# Substitutions in a minibinder against a bacterial helix-turn-helix regulator

The binder covers a patch of a bacterial helix-turn-helix transcriptional regulator where a helix, the loop leading into it and a nearby strand lie together. This surface offers aromatic rings and prolines alongside positively charged side chains.

Target sequence: MTDTVRDIFLAFVRVHILYHAAHERIFGAGMAEELGRHGYTLSPGTLYPLLHRLELEGLLVSESEVVGGKVRKYYVATDRGREVLAEIRPKLSELVGEALPHEPNAAARTKSSRTTRR

Starting minibinder, 73 residues: MYEIISLEFYDQPLDFPEKELNDLEEMANYLSDEFEAPIRLYPSPENNSPGDPYTVYYFEVDGDRYYVKVREV

Predicted structure:
Amino acid sequence: MTDTVRDIFLAFVRVHILYHAAHERIFGAGMAEELGRHGYTLSPGTLYPLLHRLELEGLLVSESEVVGGKVRKYYVATDRGREVLAEIRPKLSELVGEALPHEPNAAARTKSSRTTRR
Amino acid sequence: MYEIISLEFYDQPLDFPEKELNDLEEMANYLSDEFEAPIRLYPSPENNSPGDPYTVYYFEVDGDRYYVKVREV
């Protein structure tokens, strides 16, 4: 895997993490399992530094609990994390429109402000 | 027999299944498989206090240092 492709996939992984943390609290092993369902197999040496970085950047906040006699760290998205996710969405929408092979709308919504003279 | 009590990156505990291992070599091999990287365990006595029911080791993956607390069972 090239550095570019890896960076792109890890960027997608960060968006997945933000999305799930914005809707539920997450934890490391649970997130690894969820990403696996999306086709991302990440080692602990990749996943845990990503979580750590997102927290340092103020996008996640964590809280520890004892589960089964062991400490578990849960994460949720901060207000800033939710704002970042909202800022990413329109850019993803534009990127999907360009990057994925799907039918352009043949006649649907031509911008009404466009003037065509005949 | 050894048991991993905790595995941490900074103050972030990692979730690992309970695992009993025969010696430190088997533990390093187990962690190498989990991290998909070669791992060697180094004693970290500066992170142990007298009376701790465990021994602390560290290892590094891609320049990141992890600490593992190990108890003999």

The structures here are computed, and each effect reflects how a predicted interface is rated, not a measurement.

At the start, a binder loop spanning F9 to F16 lies across the target's helix residues P44, Y48, P49 and H52 and its strand residues V71 to K73. The binder's first helix also reaches the patch. Each step changes the running best and is compared with it.

## The binder's first strand, loop and helix

Problem 1. Is L7I, in the binder's first strand, predicted to strengthen or weaken the complex?

Solution. It strengthens the predicted complex and is kept. Neither leucine nor isoleucine makes steady contact with the target, although binder E36 now rests against target S43. Isoleucine's branched side chain suits strands, so the benefit may be indirect.

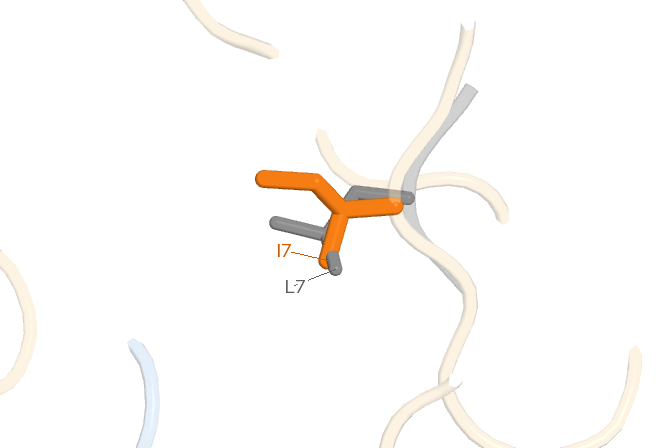
L7I, with no target residue near enough to draw; in close-ups the old side chain is gray, the new one orange and target residues blue. Throughout, dashed lines are the polar contacts of just the one model drawn; a bond that most other predictions lack is treated as absent in the text.

Problem 2. Is Q12E, in the binder's loop, expected to be harmful or helpful?

Solution. Harmful, apparently, so Q12 stays. Glutamine lies against target Y48 and K73 and hydrogen-bonds to Y75, whereas the glutamate variant cannot be placed reliably. A negative charge might seem to suit the lysine, but it may be costly to shield from water beside the tyrosines.

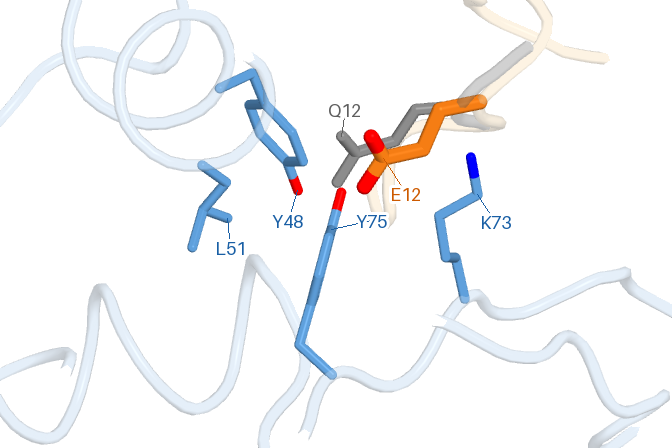
Q12E laid onto the earlier pose, with target Y48, L51, K73 and Y75.

Problem 3. Determine whether predicted binding rises after Q12F at the same loop position.

Solution. No, it falls, and the substitution is dropped. The model is again unsure where the binder sits. Phenylalanine cannot reproduce the hydrogen bond to target Y75, and its ring may be too bulky for the space by Y48 and K73.

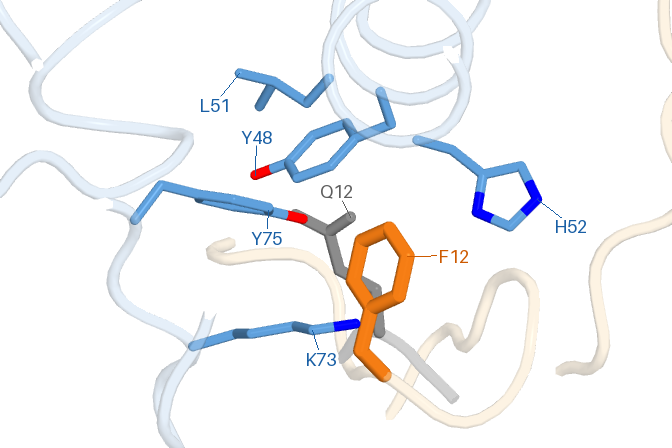
Q12F with target Y48, L51, H52, K73 and Y75.

Problem 4. Does E34L, in the binder's first helix, strengthen or weaken the modelled complex?

Solution. It strengthens it, and L34 joins the running best. Glutamate only grazes target S43 and P44, while leucine settles against P44. A nonpolar side chain is plausibly a better partner for the proline ring. Binder E18 also gains a salt bridge to target K70, which may contribute.

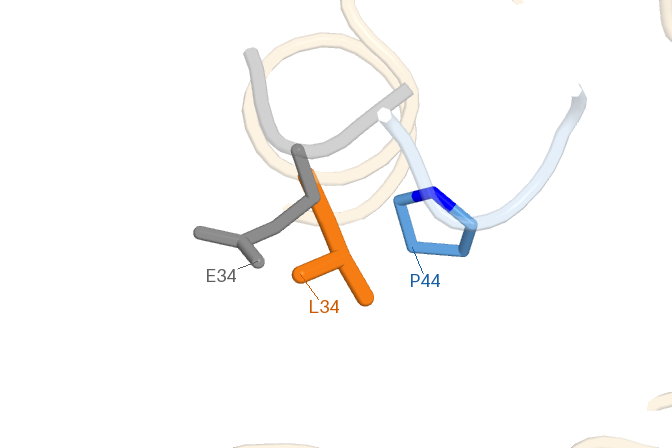
E34L beside target P44.

## The loop facing the target's helix

Problem 5. Is the binder's loop substitution Y10E harmful or helpful in the prediction?

Solution. Neither, apparently, and Y10 is retained. Glutamate leans on target H52 as tyrosine does, and binder D15 adds a hydrogen bond to target Y48 without a clear gain. The contact with H52 does not seem to need a ring at this position.

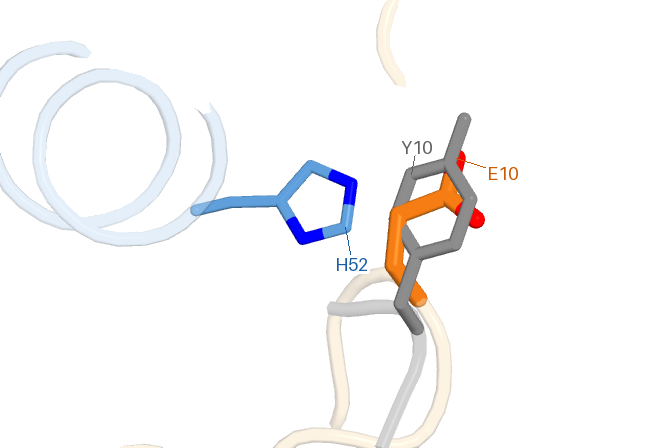
Y10E beside target H52.

Problem 6. Determine whether computed binding rises after F9V, one position earlier in the loop.

Solution. No, it falls steeply, so F9 stays. The phenylalanine ring spans target Y48, P49 and H52, while valine merely brushes Y48. Valine is hydrophobic too, but probably too short to cover this cluster of rings.

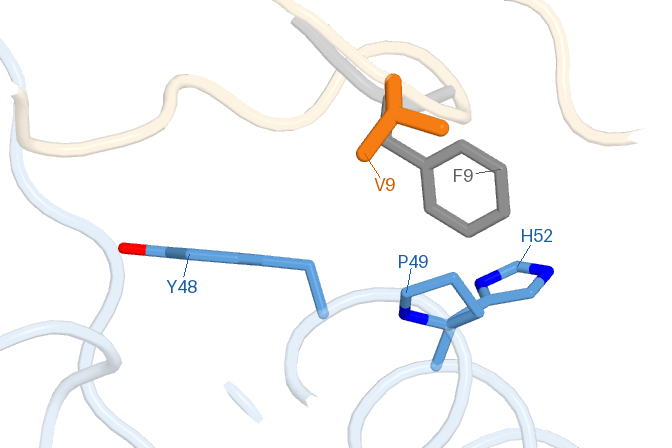
F9V with target Y48, P49 and H52.

Problem 7. Is F9I predicted to strengthen or weaken the complex?

Solution. It weakens the predicted complex greatly and is discarded. No dependable binding position emerges to replace the fit of F9 against target Y48, P49 and H52. Isoleucine has one more carbon than valine but still no flat face, which suggests that shape matters here.

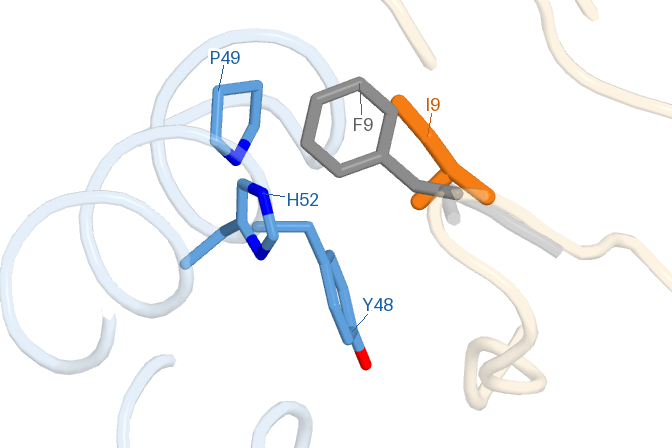
F9I with target Y48, P49 and H52.

Problem 8. Are F9L and L14F, made together in the binder's loop, expected to be harmful or helpful?

Solution. Very harmful, apparently, and neither is kept. In the running best, F9 covers the target's ring cluster and L14 touches Y48. With the two exchanged, the binder's placement is uncertain. Losing the ring at position 9 could be enough to explain this, so L14F cannot be judged separately.

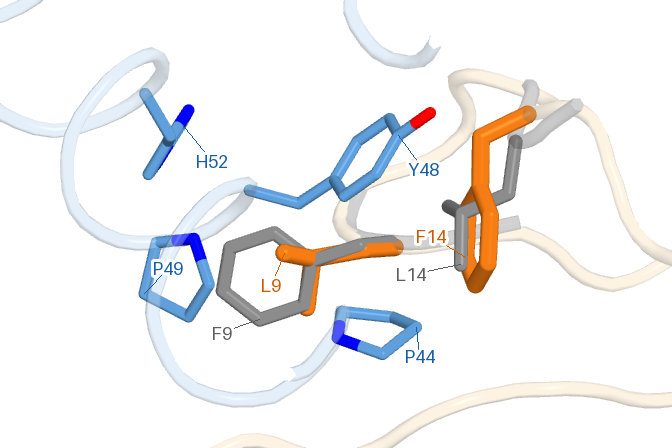
F9L and L14F with target P44, Y48, P49 and H52.

Problem 9. Determine whether predicted binding rises after F9E.

Solution. No, it drops sharply, and the running best is unchanged. The model finds no convincing arrangement for the complex. Glutamate is tolerated next door at position 10, but here it would replace a broad nonpolar contact with a charge that prefers water.

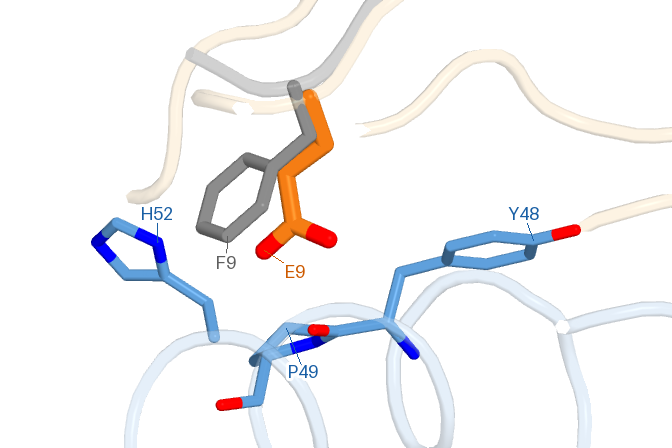
F9E laid onto the earlier pose, with target Y48, P49 and H52.

## The loop between the target's helix and strand

Problem 10. Does the binder's loop substitution D15N strengthen or weaken the computed complex?

Solution. It weakens it severely, so D15 stays. Aspartate touches target A29 and forms a salt bridge with R72, while its backbone hydrogen-bonds to Y48. The asparagine variant has no trustworthy placement. Since the two side chains are nearly the same size, the lost pairing with arginine is the likeliest cause.

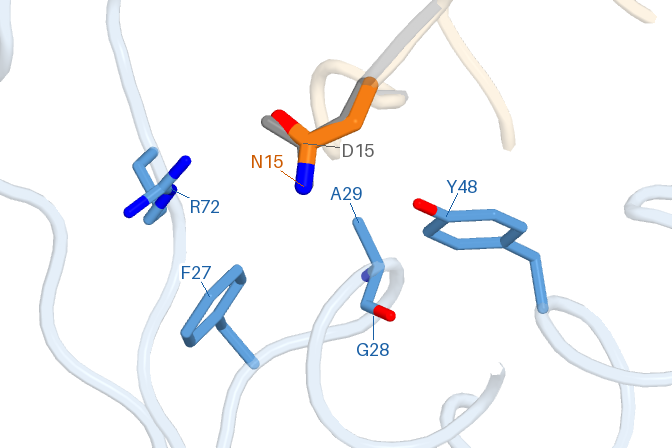
D15N laid onto the earlier pose, with target F27, G28, A29, Y48 and R72.

Problem 11. Is P13S, in the same loop, harmful or helpful to predicted binding?

Solution. Very helpful, apparently, and it is carried forward. Proline simply rests on target V71. Serine contacts K70 and makes a backbone-to-backbone hydrogen bond with V71. Proline has no backbone NH, so replacing it plausibly lets the loop pair with the target's strand. Target K70 also gains a hydrogen bond from the backbone of binder I5 and loses its salt bridge with binder E18.

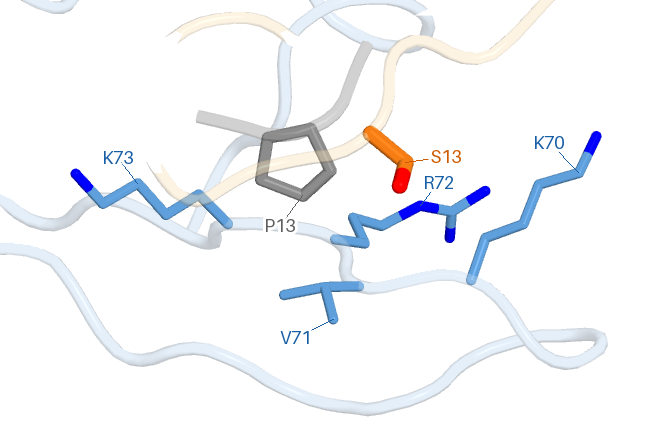
P13S with target K70, V71, R72 and K73.

Problem 12. Determine whether modelled binding rises after Y10H in the binder's loop.

Solution. No, it stays about flat, and Y10 remains. Histidine keeps the contact with target H52, adds a hydrogen bond to it, and bonds to K73 through its backbone. Meanwhile binder D11 loses its salt bridge to K73. The gains and the loss may cancel.

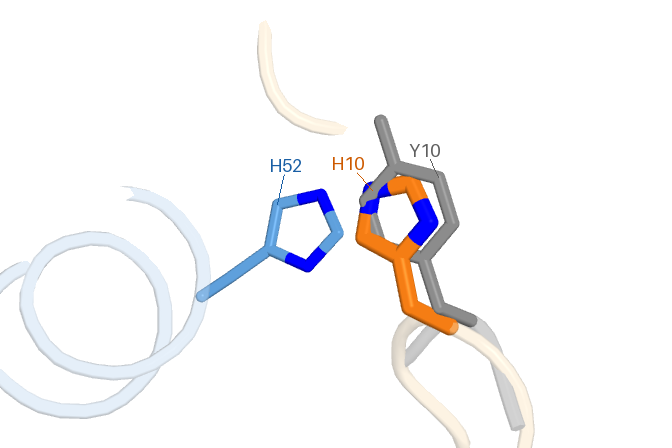
Y10H beside target H52.

Problem 13. Is the binder's loop substitution F9T predicted to strengthen or weaken the complex?

Solution. It weakens the predicted complex greatly and is set aside. Even with S13 present, the binder cannot be positioned with confidence. Threonine is small and polar, and presumably leaves uncovered much of the surface that F9 meets on target Y48, P49 and H52.

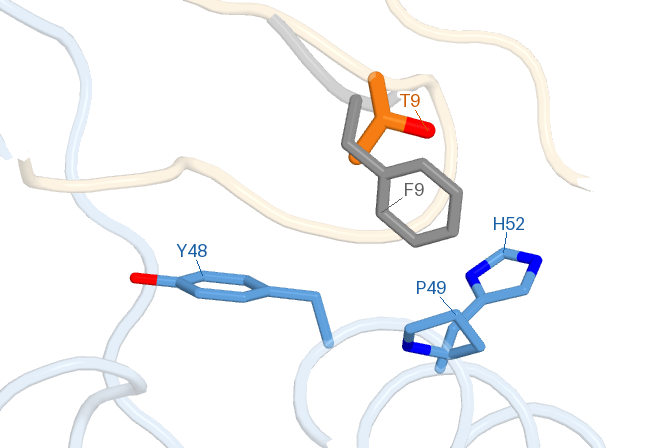
F9T laid onto the earlier pose, with target Y48, P49 and H52.

Problem 14. Are Q12G and L14V, made together in the loop, expected to be harmful or helpful?

Solution. Helpful, apparently, and both are kept. Glycine gives up glutamine's contact with target Y48 and its hydrogen bond to Y75, and only skims V71 and K73. Valine keeps leucine's contact with Y48 and adds P44. Binder F16 now meets target K70, which loses its contacts with binder I5 and S13.

Smaller residues may let the loop settle differently, but neither substitution can be credited alone. The bond to Y75 is dispensable in this setting, so the earlier setbacks at position 12 may owe more to added charge or bulk.

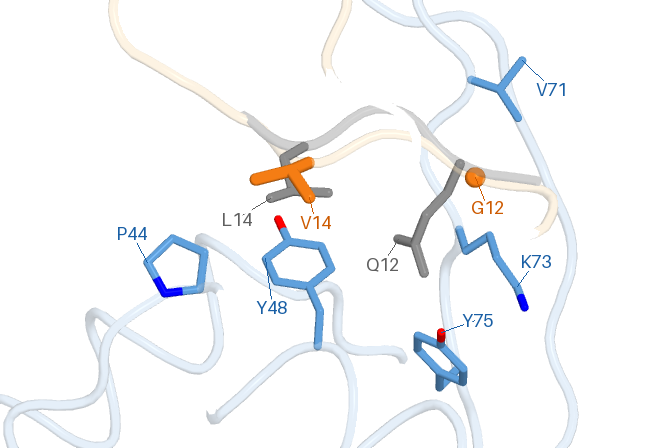
Q12G and L14V with target P44, Y48, V71, K73 and Y75.

## The binder's helix and the flanks of the loop

Problem 15. Determine whether predicted binding rises after I5V in the binder's first strand and F35I in its first helix.

Solution. No, it falls a long way, and both are dropped. In the running best, I5 has only a glancing contact with target K70, whereas F35 lies over P44 and G45 and hydrogen-bonds to S43 through its backbone. The variant has no reliable placement. F35I is the more likely cause, since it alters the larger contact, but this step does not isolate it.

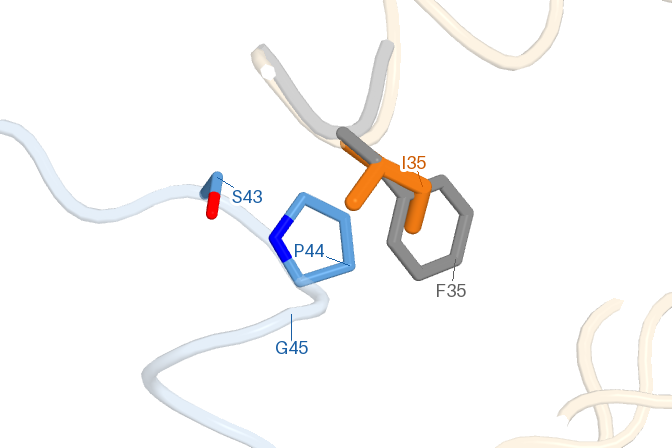
F35I laid onto the earlier pose, with target S43, P44 and G45.

Problem 16. Does F35Y, alone in the binder's helix, strengthen or weaken the modelled complex?

Solution. It weakens it markedly, so F35 stays. The binder adopts a different pose, in which tyrosine leaves target S43, P44 and G45, contacts P49 and makes a backbone hydrogen bond to H52. Glycine lets a ring come very close to the target's helix, and there may be no room or partner there for an added hydroxyl.

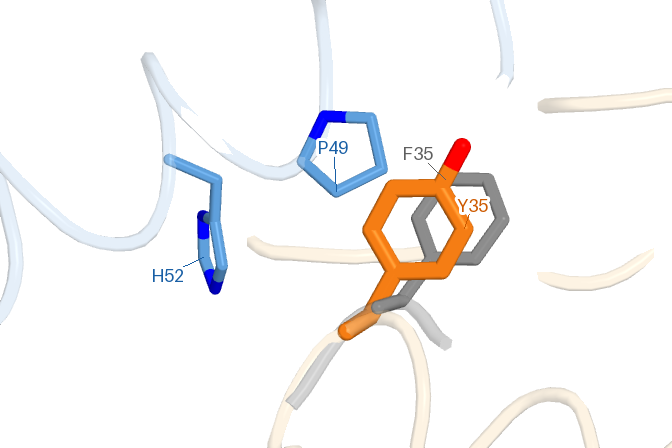
F35Y with target P49 and H52, the old binder laid onto the new pose.

Problem 17. Is E18Y, further along the binder's loop, harmful or helpful in the prediction?

Solution. Very harmful, apparently, and E18 is retained. Glutamate is only just within reach of target K70, yet with tyrosine the model cannot settle on a binding position. So faint a contact does not explain the size of the loss.

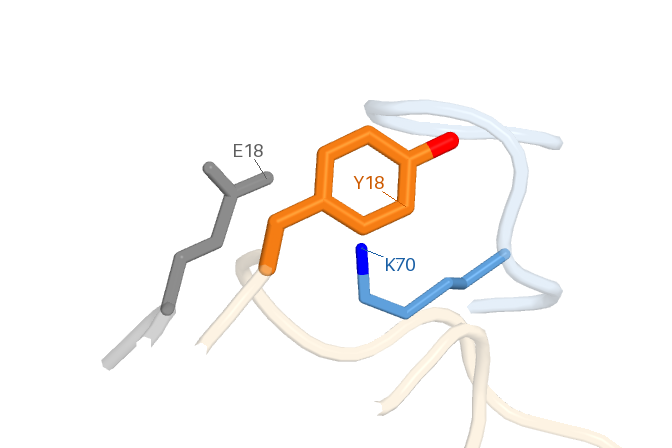
E18Y laid onto the earlier pose, beside target K70.

## The whole interface

The overall best is the design from step 14, carrying L7I, Q12G, P13S, L14V and E34L. It is predicted to bind far better than the start, and its interface is modelled with confidence.

Final sequence: MYEIISIEFYDGSVDFPEKELNDLEEMANYLSDLFEAPIRLYPSPENNSPGDPYTVYYFEVDGDRYYVKVREV

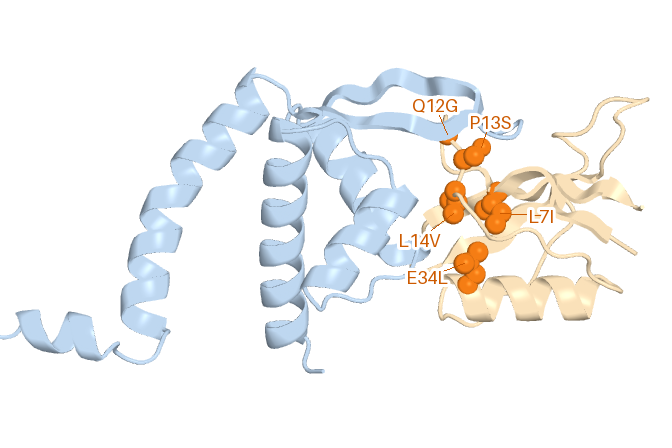
The final complex, with the target pale blue, the binder pale orange and the side chains that differ from the start as orange spheres.

The predictions favor a binder with two phenylalanines against the target's helix, F9 across Y48, P49 and H52, and F35 over P44 and G45. Aliphatic, polar and acidic replacements at position 9 all fare badly, as does even tyrosine at position 35. Modest nonpolar side chains, binder V14 and L34, complete the cover around target P44.

Along the target's strand, the predictions favor the negative charge of binder D15 opposite R72, and a residue such as serine at position 13 whose backbone can pair with V71. Binder position 10 is permissive, accepting tyrosine, glutamate or histidine. Position 12 accepts glutamine, or glycine together with V14. Away from the main contacts, isoleucine is preferred to leucine at position 7. Besides changes to the two phenylalanines, the choices to avoid are glutamate or phenylalanine at 12, proline at 13, asparagine at 15 and tyrosine at 18.